Scientist: A tyrosine sits in a loop at this site on a bacterial methylated-DNA--[protein]-cysteine S-methyltransferase, a DNA repair protein. What does a 64-residue minibinder make of it?

Target: MTPARKELAEYFEKAGQEFTCETVFTEGTEFEKKVWETLKEIPYGETRTYKWLAEKIGKPHAFRAVGNALSKNPIPIIFPCHRIIETDGSIGGYSPGVNIKRRLLAIEYYTKKN

Starting binder: MTGKEFQKKMAKILLELVKKGKITSQKEMDETMGRMLNAYERFLETGKEEELIKALLKEVEKIQ

Folding the sequences together gives this model.
């Protein structure tokens, strides 16, 4: 094991123990928190639509509010907003940028196939 | 390193950088994610995992 591999492994071993005991604190309205928590239901490598999300949270016509809540996502990837796309399959918006969203989705697709 | 493992590590690094005040804007978030994604994509092309590991360590070092 190279020094770099050992150092990274040690970091994540230590951080992994802290991570399993630590709850991500989120600020936001009850609506925003509902949106973010619901994102965690989307399995790795799958996508859902803005319509699905609005329906899932019980507010099927709240598309603008859902989009706004997604843009305020406090921690990307942990709350996987990149997995929400348009009903027609187009990628939609993303706070870190559409380029980042596309790259995350590509990695998930590649990983699921291999 | 699988994409799932990579994304888990990236998410933890991002979380810690935010918690330590090292990422304070959307631009900084985008750039930081971009650097790690660049490294992973190069790893997929080249198979050189050591280069990926070193790139992740560079971000980890900023958490201190």
């Amino acid at each position: 094991m190279t020094p770099a591999r050992k150092e990274l492994a040690e970091y994540f071993e230590k951080a992994g123990q802290e991570f399993t005991c630590e709850t991500v604190f989120t600020e936001g309205t009850e609506f925003e928190k509902k949106v973010w928590e619901t994102l965690k239901e989307i399995p790795y490598g799958e996508t859902r639509t803005y319509k699905w999300l609005a329906e899932k949270i019980g507010k099927p016509h709240a598309f603008r509010a859902v989009g706004n809540a997604l843009s305020k996502n406090p921690i990307p990837i942990i709350f996987p907003c990149h997995r929400i796309i348009e009903t027609d399959g187009s990628i939609g918006g993303y706070s870190p940028g559409v380029n980042i969203k596309r790259r995350l989705l590509a990695i998930e697709y590649y990983t699921k196939k291999n | 390193m699988t994409g799932k493992e990579f994304q888990k590590k990236m998410a933890k690094i991002l979380l810690e950088l935010v918690k330590k005040g090292k990422i304070t804007s959307q631009k900084e978030m985008d750039e930081t994610m971009g650097r790690m994604l660049n490294a992973y994509e190069r790893f997929l092309e080249t198979g050189k995992e050591e280069e990926l590991i070193k790139a992740l360590l560079k971000e980890v070092e900023k958490i201190q």

Colleague: The binder's first helix hydrogen-bonds to that residue, target Tyr44, and covers target Phe12, Ile75 and Ile77. Its second helix runs past target Pro96, Ile100 and Arg103, and its third lies along the target's first helix. The structures here are computed, and every binding outcome is inferred from them without measurement.

Scientist: With that as the working design, do A11V and L37A together increase binding, decrease it or leave it unchanged?

Colleague: Predicted binding is greatly decreased, and no reliable pose emerges. Binder Ala11 rests against target Ile77, where a branched valine may not fit. Binder Leu37 covers target Ile100 and Arg103, which alanine is probably too short to reach. Either change could be responsible.

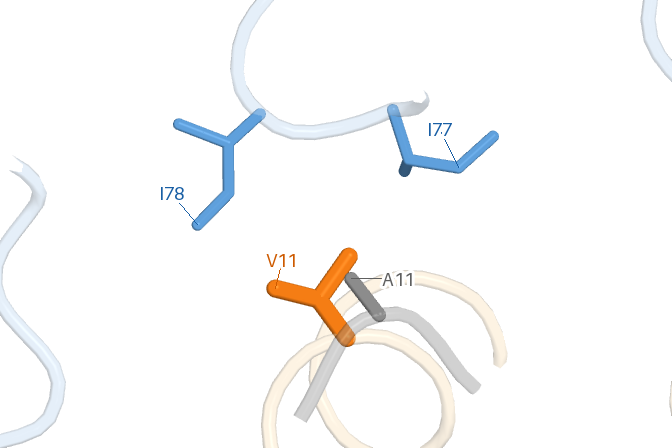
A11V beside target Ile77 and Ile78, with the old side chain gray, the new one orange and target residues blue. These views use one predicted model apiece and draw its polar contacts as dashes; a bond that most other predictions lack is treated as absent in the text.

Scientist: Up, down or flat after M10Q, L15V, V18T and E50S?

Colleague: About flat, as modelled. Gln10 only grazes target Ile77, Val15 keeps target Phe19 and Ile75 but loses Ile78, and Thr18 and Ser50 have no lasting contact. Binder Gln7 gains packing on target Ile77 and a hydrogen bond to target Arg83, which may offset the losses.

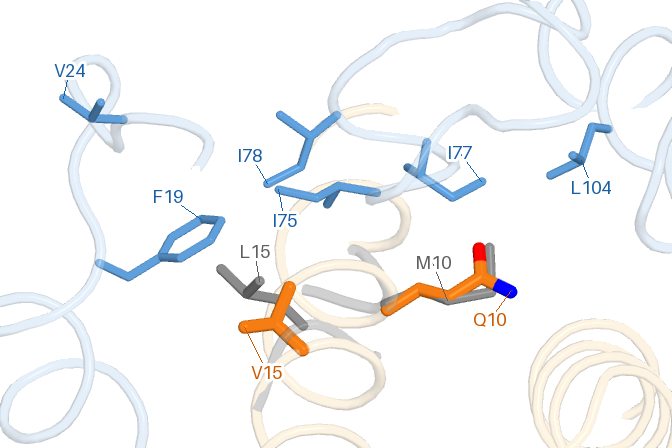
L15V and M10Q with target Phe19, Ile75, Ile77, Ile78 and Leu104.

Scientist: What do K9L, M10Y and Q26I do to binding?

Colleague: They erode predicted binding severely, leaving the binder's placement uncertain. Binder Met10 lies on target Ile77, and since a variant with glutamine there holds up, tyrosine's rigid bulk is a plausible problem. But Ile26 also cannot make Gln26's side-chain hydrogen bond to the backbone of target Ser95, and Leu9 alters the residue facing target Phe12.

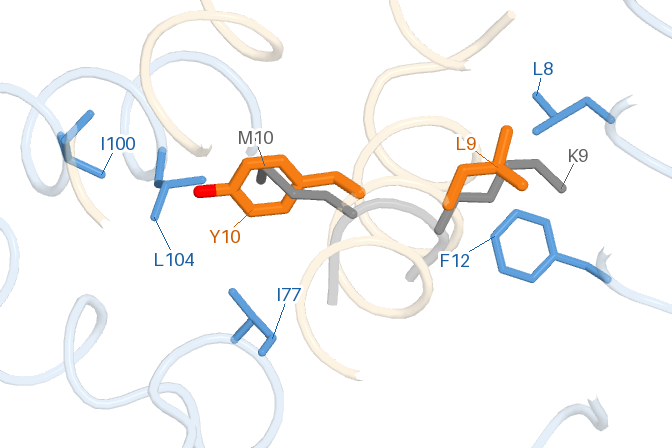
M10Y and K9L with target Leu8, Phe12, Ile77, Ile100 and Leu104.

Scientist: How would you classify K9N with L57N?

Colleague: Essentially unchanged in the prediction. Asn9 merely brushes target Phe12, where the lysine packs. Asn57 trades leucine's packing on target Ala4, Glu7 and Leu8 for a hydrogen bond to that alanine's backbone. Both positions seem to tolerate a small polar residue.

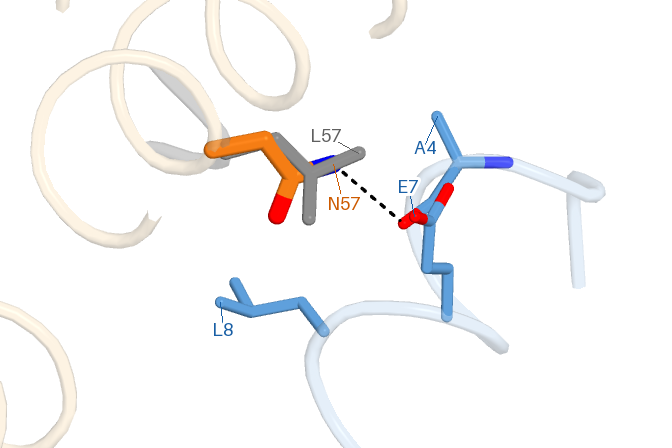
L57N beside target Ala4, Glu7 and Leu8.

Scientist: Which way does binding go with E49Q, E50M and L57V?

Colleague: It is expected to stay roughly flat. Both binder glutamates give up their salt bridges to target Arg5, while Met50 still touches target Thr2 and Val57 keeps target Ala4 and Leu8. Those bridges apparently add little, perhaps because water competes for the charges.

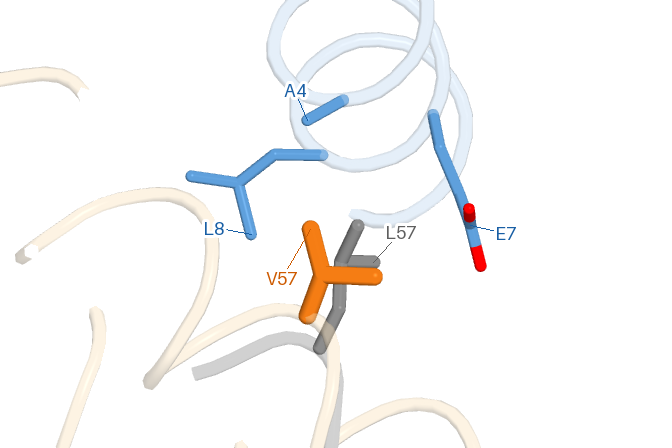
L57V beside target Ala4, Glu7 and Leu8.

Scientist: What about K12R and L37K?

Colleague: They erode modelled binding heavily. The pose shifts, and binder Gly3 and Lys4 lose their backbone hydrogen bonds to target Thr111 and Tyr44. Arg12 keeps target Phe12 and Ala15 and adds Phe19, but Lys37 abandons target Ile100 and Arg103. A positive charge probably suits that partly greasy, partly positive spot poorly.

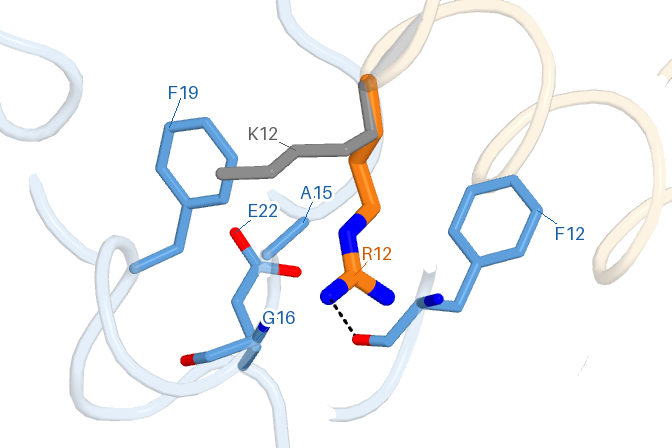
K12R with target Phe12, Ala15 and Phe19, the old binder laid onto the new pose.

Scientist: Increased, decreased or unchanged with G3A, F6Q and L37K?

Colleague: Sharply decreased by prediction, with no trustworthy complex. Alanine adds bulk where binder Gly3 approaches target Thr111, and glutamine replaces the ring that meets target Ile107. Loss of binder Leu37 is a recurring suspect, though it always comes with other changes.

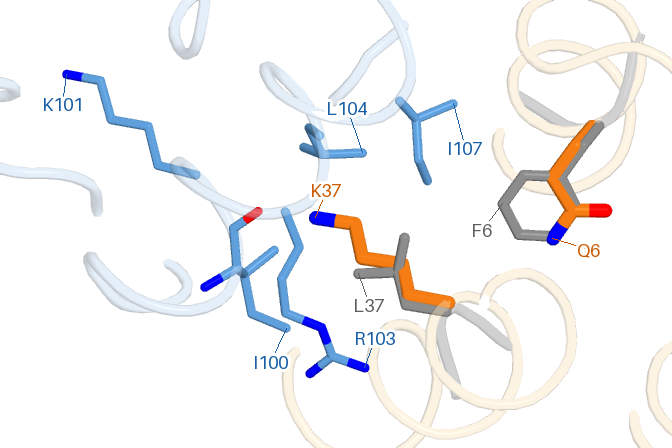
L37K and F6Q with target Ile100, Arg103, Leu104 and Ile107, the variant laid onto the earlier pose.

Scientist: Up, down or flat for T2N, Q7E and K58V?

Colleague: Up in the prediction, so this becomes the working design. Asn2 reaches target Thr111, which the threonine does not, and binder Gly3 adds a backbone hydrogen bond to target Tyr44. Binder Glu7 keeps its own bond to that tyrosine but brings a like charge near target Glu108. Position 58 stays off the interface. A better-seated binder tip may outweigh the repulsion, but no single change can take the credit.

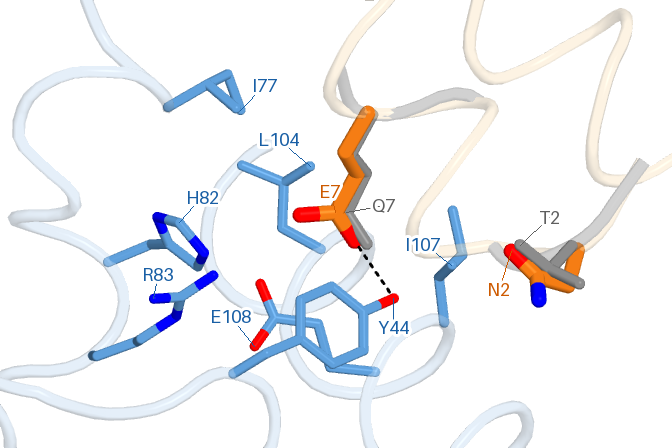
Q7E and T2N with target Tyr44, Arg83, Leu104, Ile107 and Glu108.

Scientist: How do K4F and V18I affect binding?

Colleague: They boost computed binding, and both carry forward. Phe4 keeps the lysine's backbone hydrogen bond and packing with target Tyr44, now offering ring against ring. Ile18 leaves target Ile75 and only skims Pro74. The aromatic pairing is the likelier explanation, though it is not isolated.

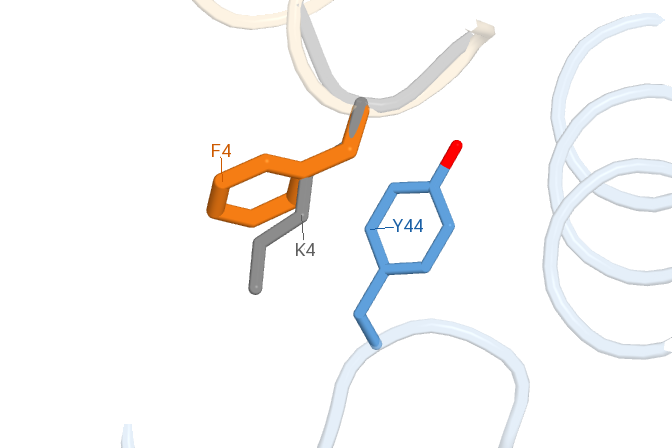
K4F beside target Tyr44.

Scientist: How do you class I18V, D30S, R42D and I53V?

Colleague: Predicted binding is increased, making this the working design. Val18 regains target Ile75. Ser30 still packs on target Pro96, as the aspartate does, and adds a hydrogen bond to its backbone. Val53 keeps isoleucine's contacts with target Ala4, Arg5 and Leu8, and position 42 has no steady partner either way. The restored packing and new bond could both contribute.

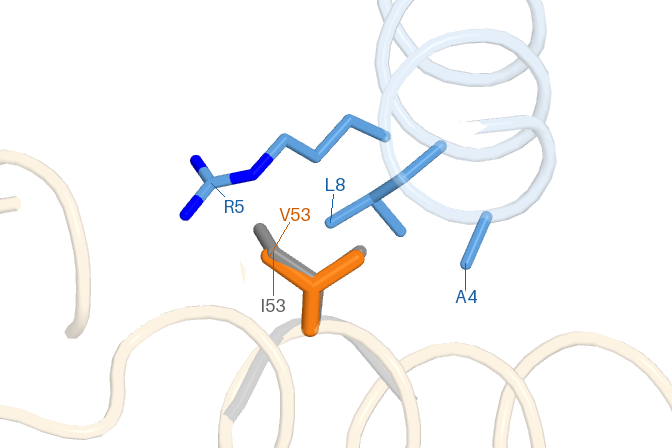
I53V beside target Ala4, Arg5 and Leu8.

Scientist: Does binding rise, fall or hold with G3L, S30F and Y40V?

Colleague: It is predicted to fall. Leu3 touches target Tyr110 but loses glycine's backbone bonds to target Tyr44 and Thr111, and binder Phe4 loses its bond to Tyr44 too. Phe30 spreads over target Tyr94, Pro96, Gly97 and Ile100 without serine's hydrogen bond, while Val40 keeps target Ile107. Extra packing seems a poor exchange for those bonds.

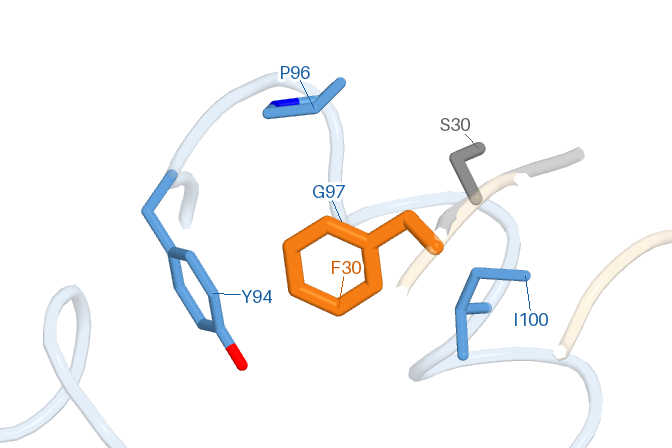
S30F with target Tyr94, Pro96, Gly97 and Ile100.

Scientist: What is the effect of F4V, F6K, K9E and E49S?

Colleague: They badly erode expected binding, and the binder has no convincing placement. Val4 removes the ring beside target Tyr44, Lys6 puts a charge near target Ile107, Glu9 reverses the charge by target Phe12, and Ser49 cannot form a salt bridge with target Arg5. That bridge looks dispensable in an earlier variant, so I suspect the first-helix changes.

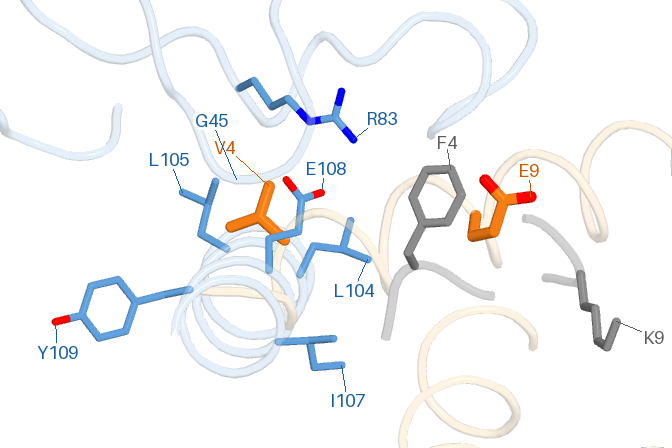
F4V and K9E with target Arg83, Leu104, Ile107 and Glu108, the variant laid onto the earlier pose.

Scientist: Is binding increased, decreased or unchanged by N2T, F4K, Q26K and S30Y?

Colleague: Decreased, as modelled. Thr2 loses target Thr111, and Lys4 keeps target Tyr44 but without a ring. Lys26 moves from target Ser95 to bond with the backbones of Ser71 and Asn73. Tyr30 lacks serine's bond to target Pro96, and binder Met29 and Met33 lose that proline, perhaps because the ring crowds them away.

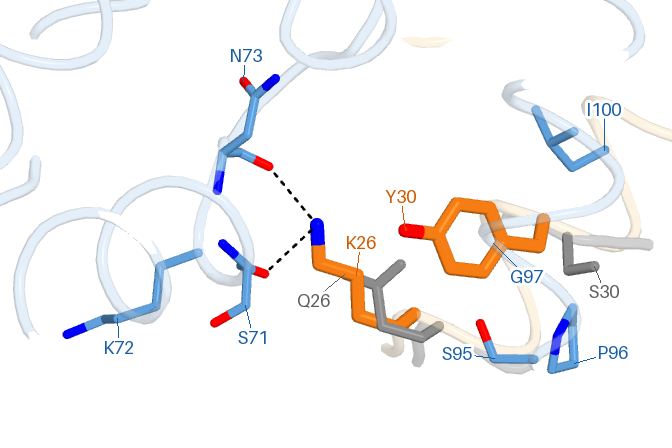
S30Y and Q26K with target Ser71, Asn73, Ser95, Pro96 and Ile100.

Scientist: Up, down or flat with E7Q, V18T, Y40Q and E50V?

Colleague: Far down in the prediction, with no dependable pose. Gln7 and Thr18 both occur in earlier designs that dock well, as do replacements for Glu50. That points tentatively to Gln40, a polar substitute for the ring on target Ile107, or to the combination.

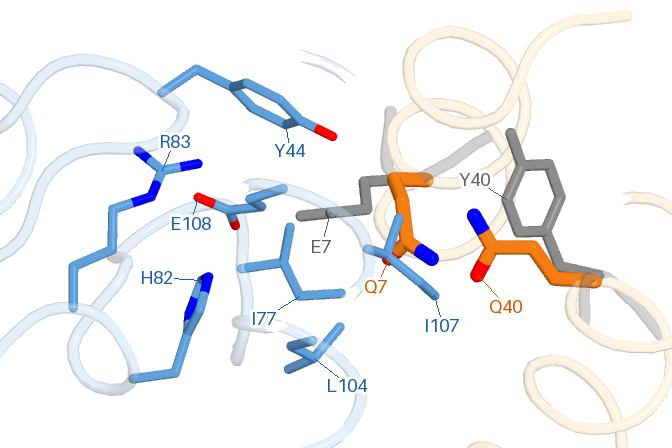
E7Q and Y40Q with target Tyr44, Arg83, Ile107 and Glu108, the variant laid onto the earlier pose.

Scientist: Briefly, what do E16I, S30W, M33Y and Y40F do?

Colleague: They erode predicted binding greatly. Ile16 gains target Phe19 and Phe40 keeps target Ile107. Trp30 packs on target Pro76, Ser95 and Pro96 but loses serine's hydrogen bond, while Tyr33 trades target Pro96 for Leu104. Binder Gln26 and Met29 lose contacts nearby, suggesting that two large rings fit this surface less well than serine and flexible methionine.

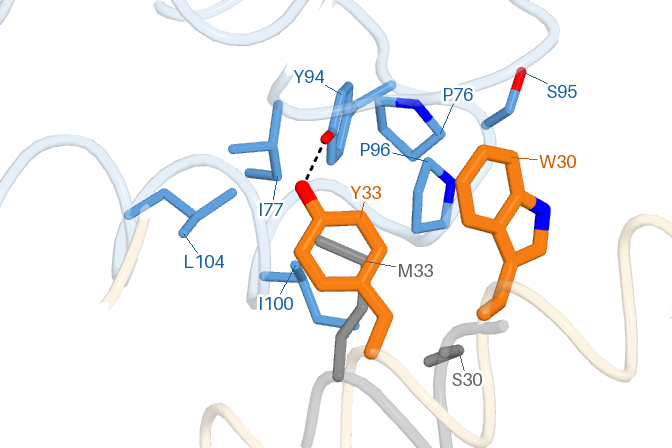
M33Y and S30W with target Pro76, Ile77, Ser95, Pro96, Ile100 and Leu104.

Scientist: How would you classify F4Y, E7K, M33K and E61D?

Colleague: Computed binding is greatly decreased, and the binder docks differently. Tyr4 leaves target Tyr44 for Thr23, Phe25, Glu27 and Ile75, and Lys7 also moves to target Ile75. Lys33 loses methionine's whole hydrophobic patch, while Asp61 no longer sits near target Glu7. The cost of burying the new lysines may drive the move.

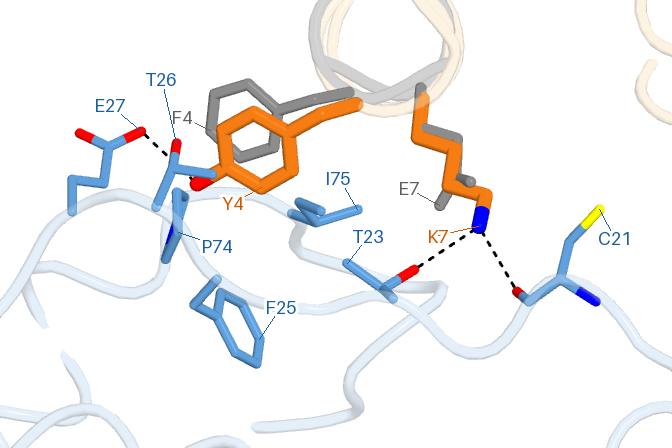
E7K and F4Y with target Thr23, Phe25, Glu27 and Ile75, the old binder laid onto the new pose.

Scientist: Which design is best overall?

Colleague: The working design carrying T2N, K4F, Q7E, D30S, R42D, I53V and K58V. Its predicted binding is far better than the start's, and its interface is confidently modelled.

Its sequence: MNGFEFEKKMAKILLELVKKGKITSQKEMSETMGRMLNAYEDFLETGKEEELVKALLVEVEKIQ

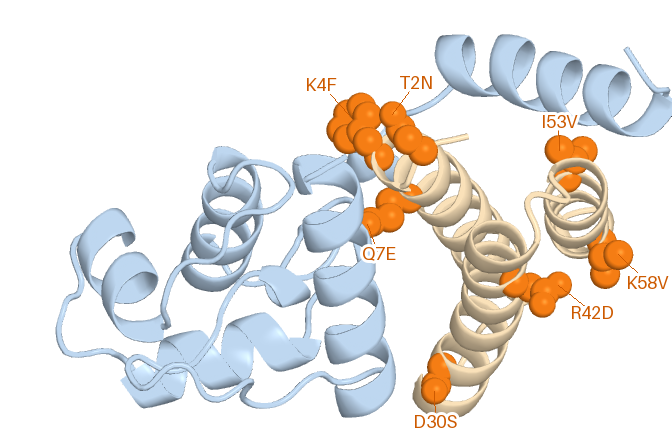
The final complex, with the target pale blue, the binder pale orange and side chains that differ from the start as orange spheres.

Scientist: So what does this target want from a binder?

Colleague: The predictions favor a tip held close to target Tyr44 and Thr111, using binder Asn2, Gly3, an aromatic Phe4 and a hydrogen-bonding Glu7. They favor small Ala11 and flexible Met33 against target Ile77, Val18 on target Ile75, and a small hydrogen-bond donor, Ser30, at target Pro96. Binder Leu37 and Tyr40 supply hydrophobic cover for target Ile100 and Ile107. Binder positions 49, 50 and 57 appear forgiving.

The predictions argue against bulk at binder position 3, large rings at 10, 30 or 33, lysine at 7, 33 or 37, and shrinking Leu37. Each of those lessons is an inference, because every variant combines several changes.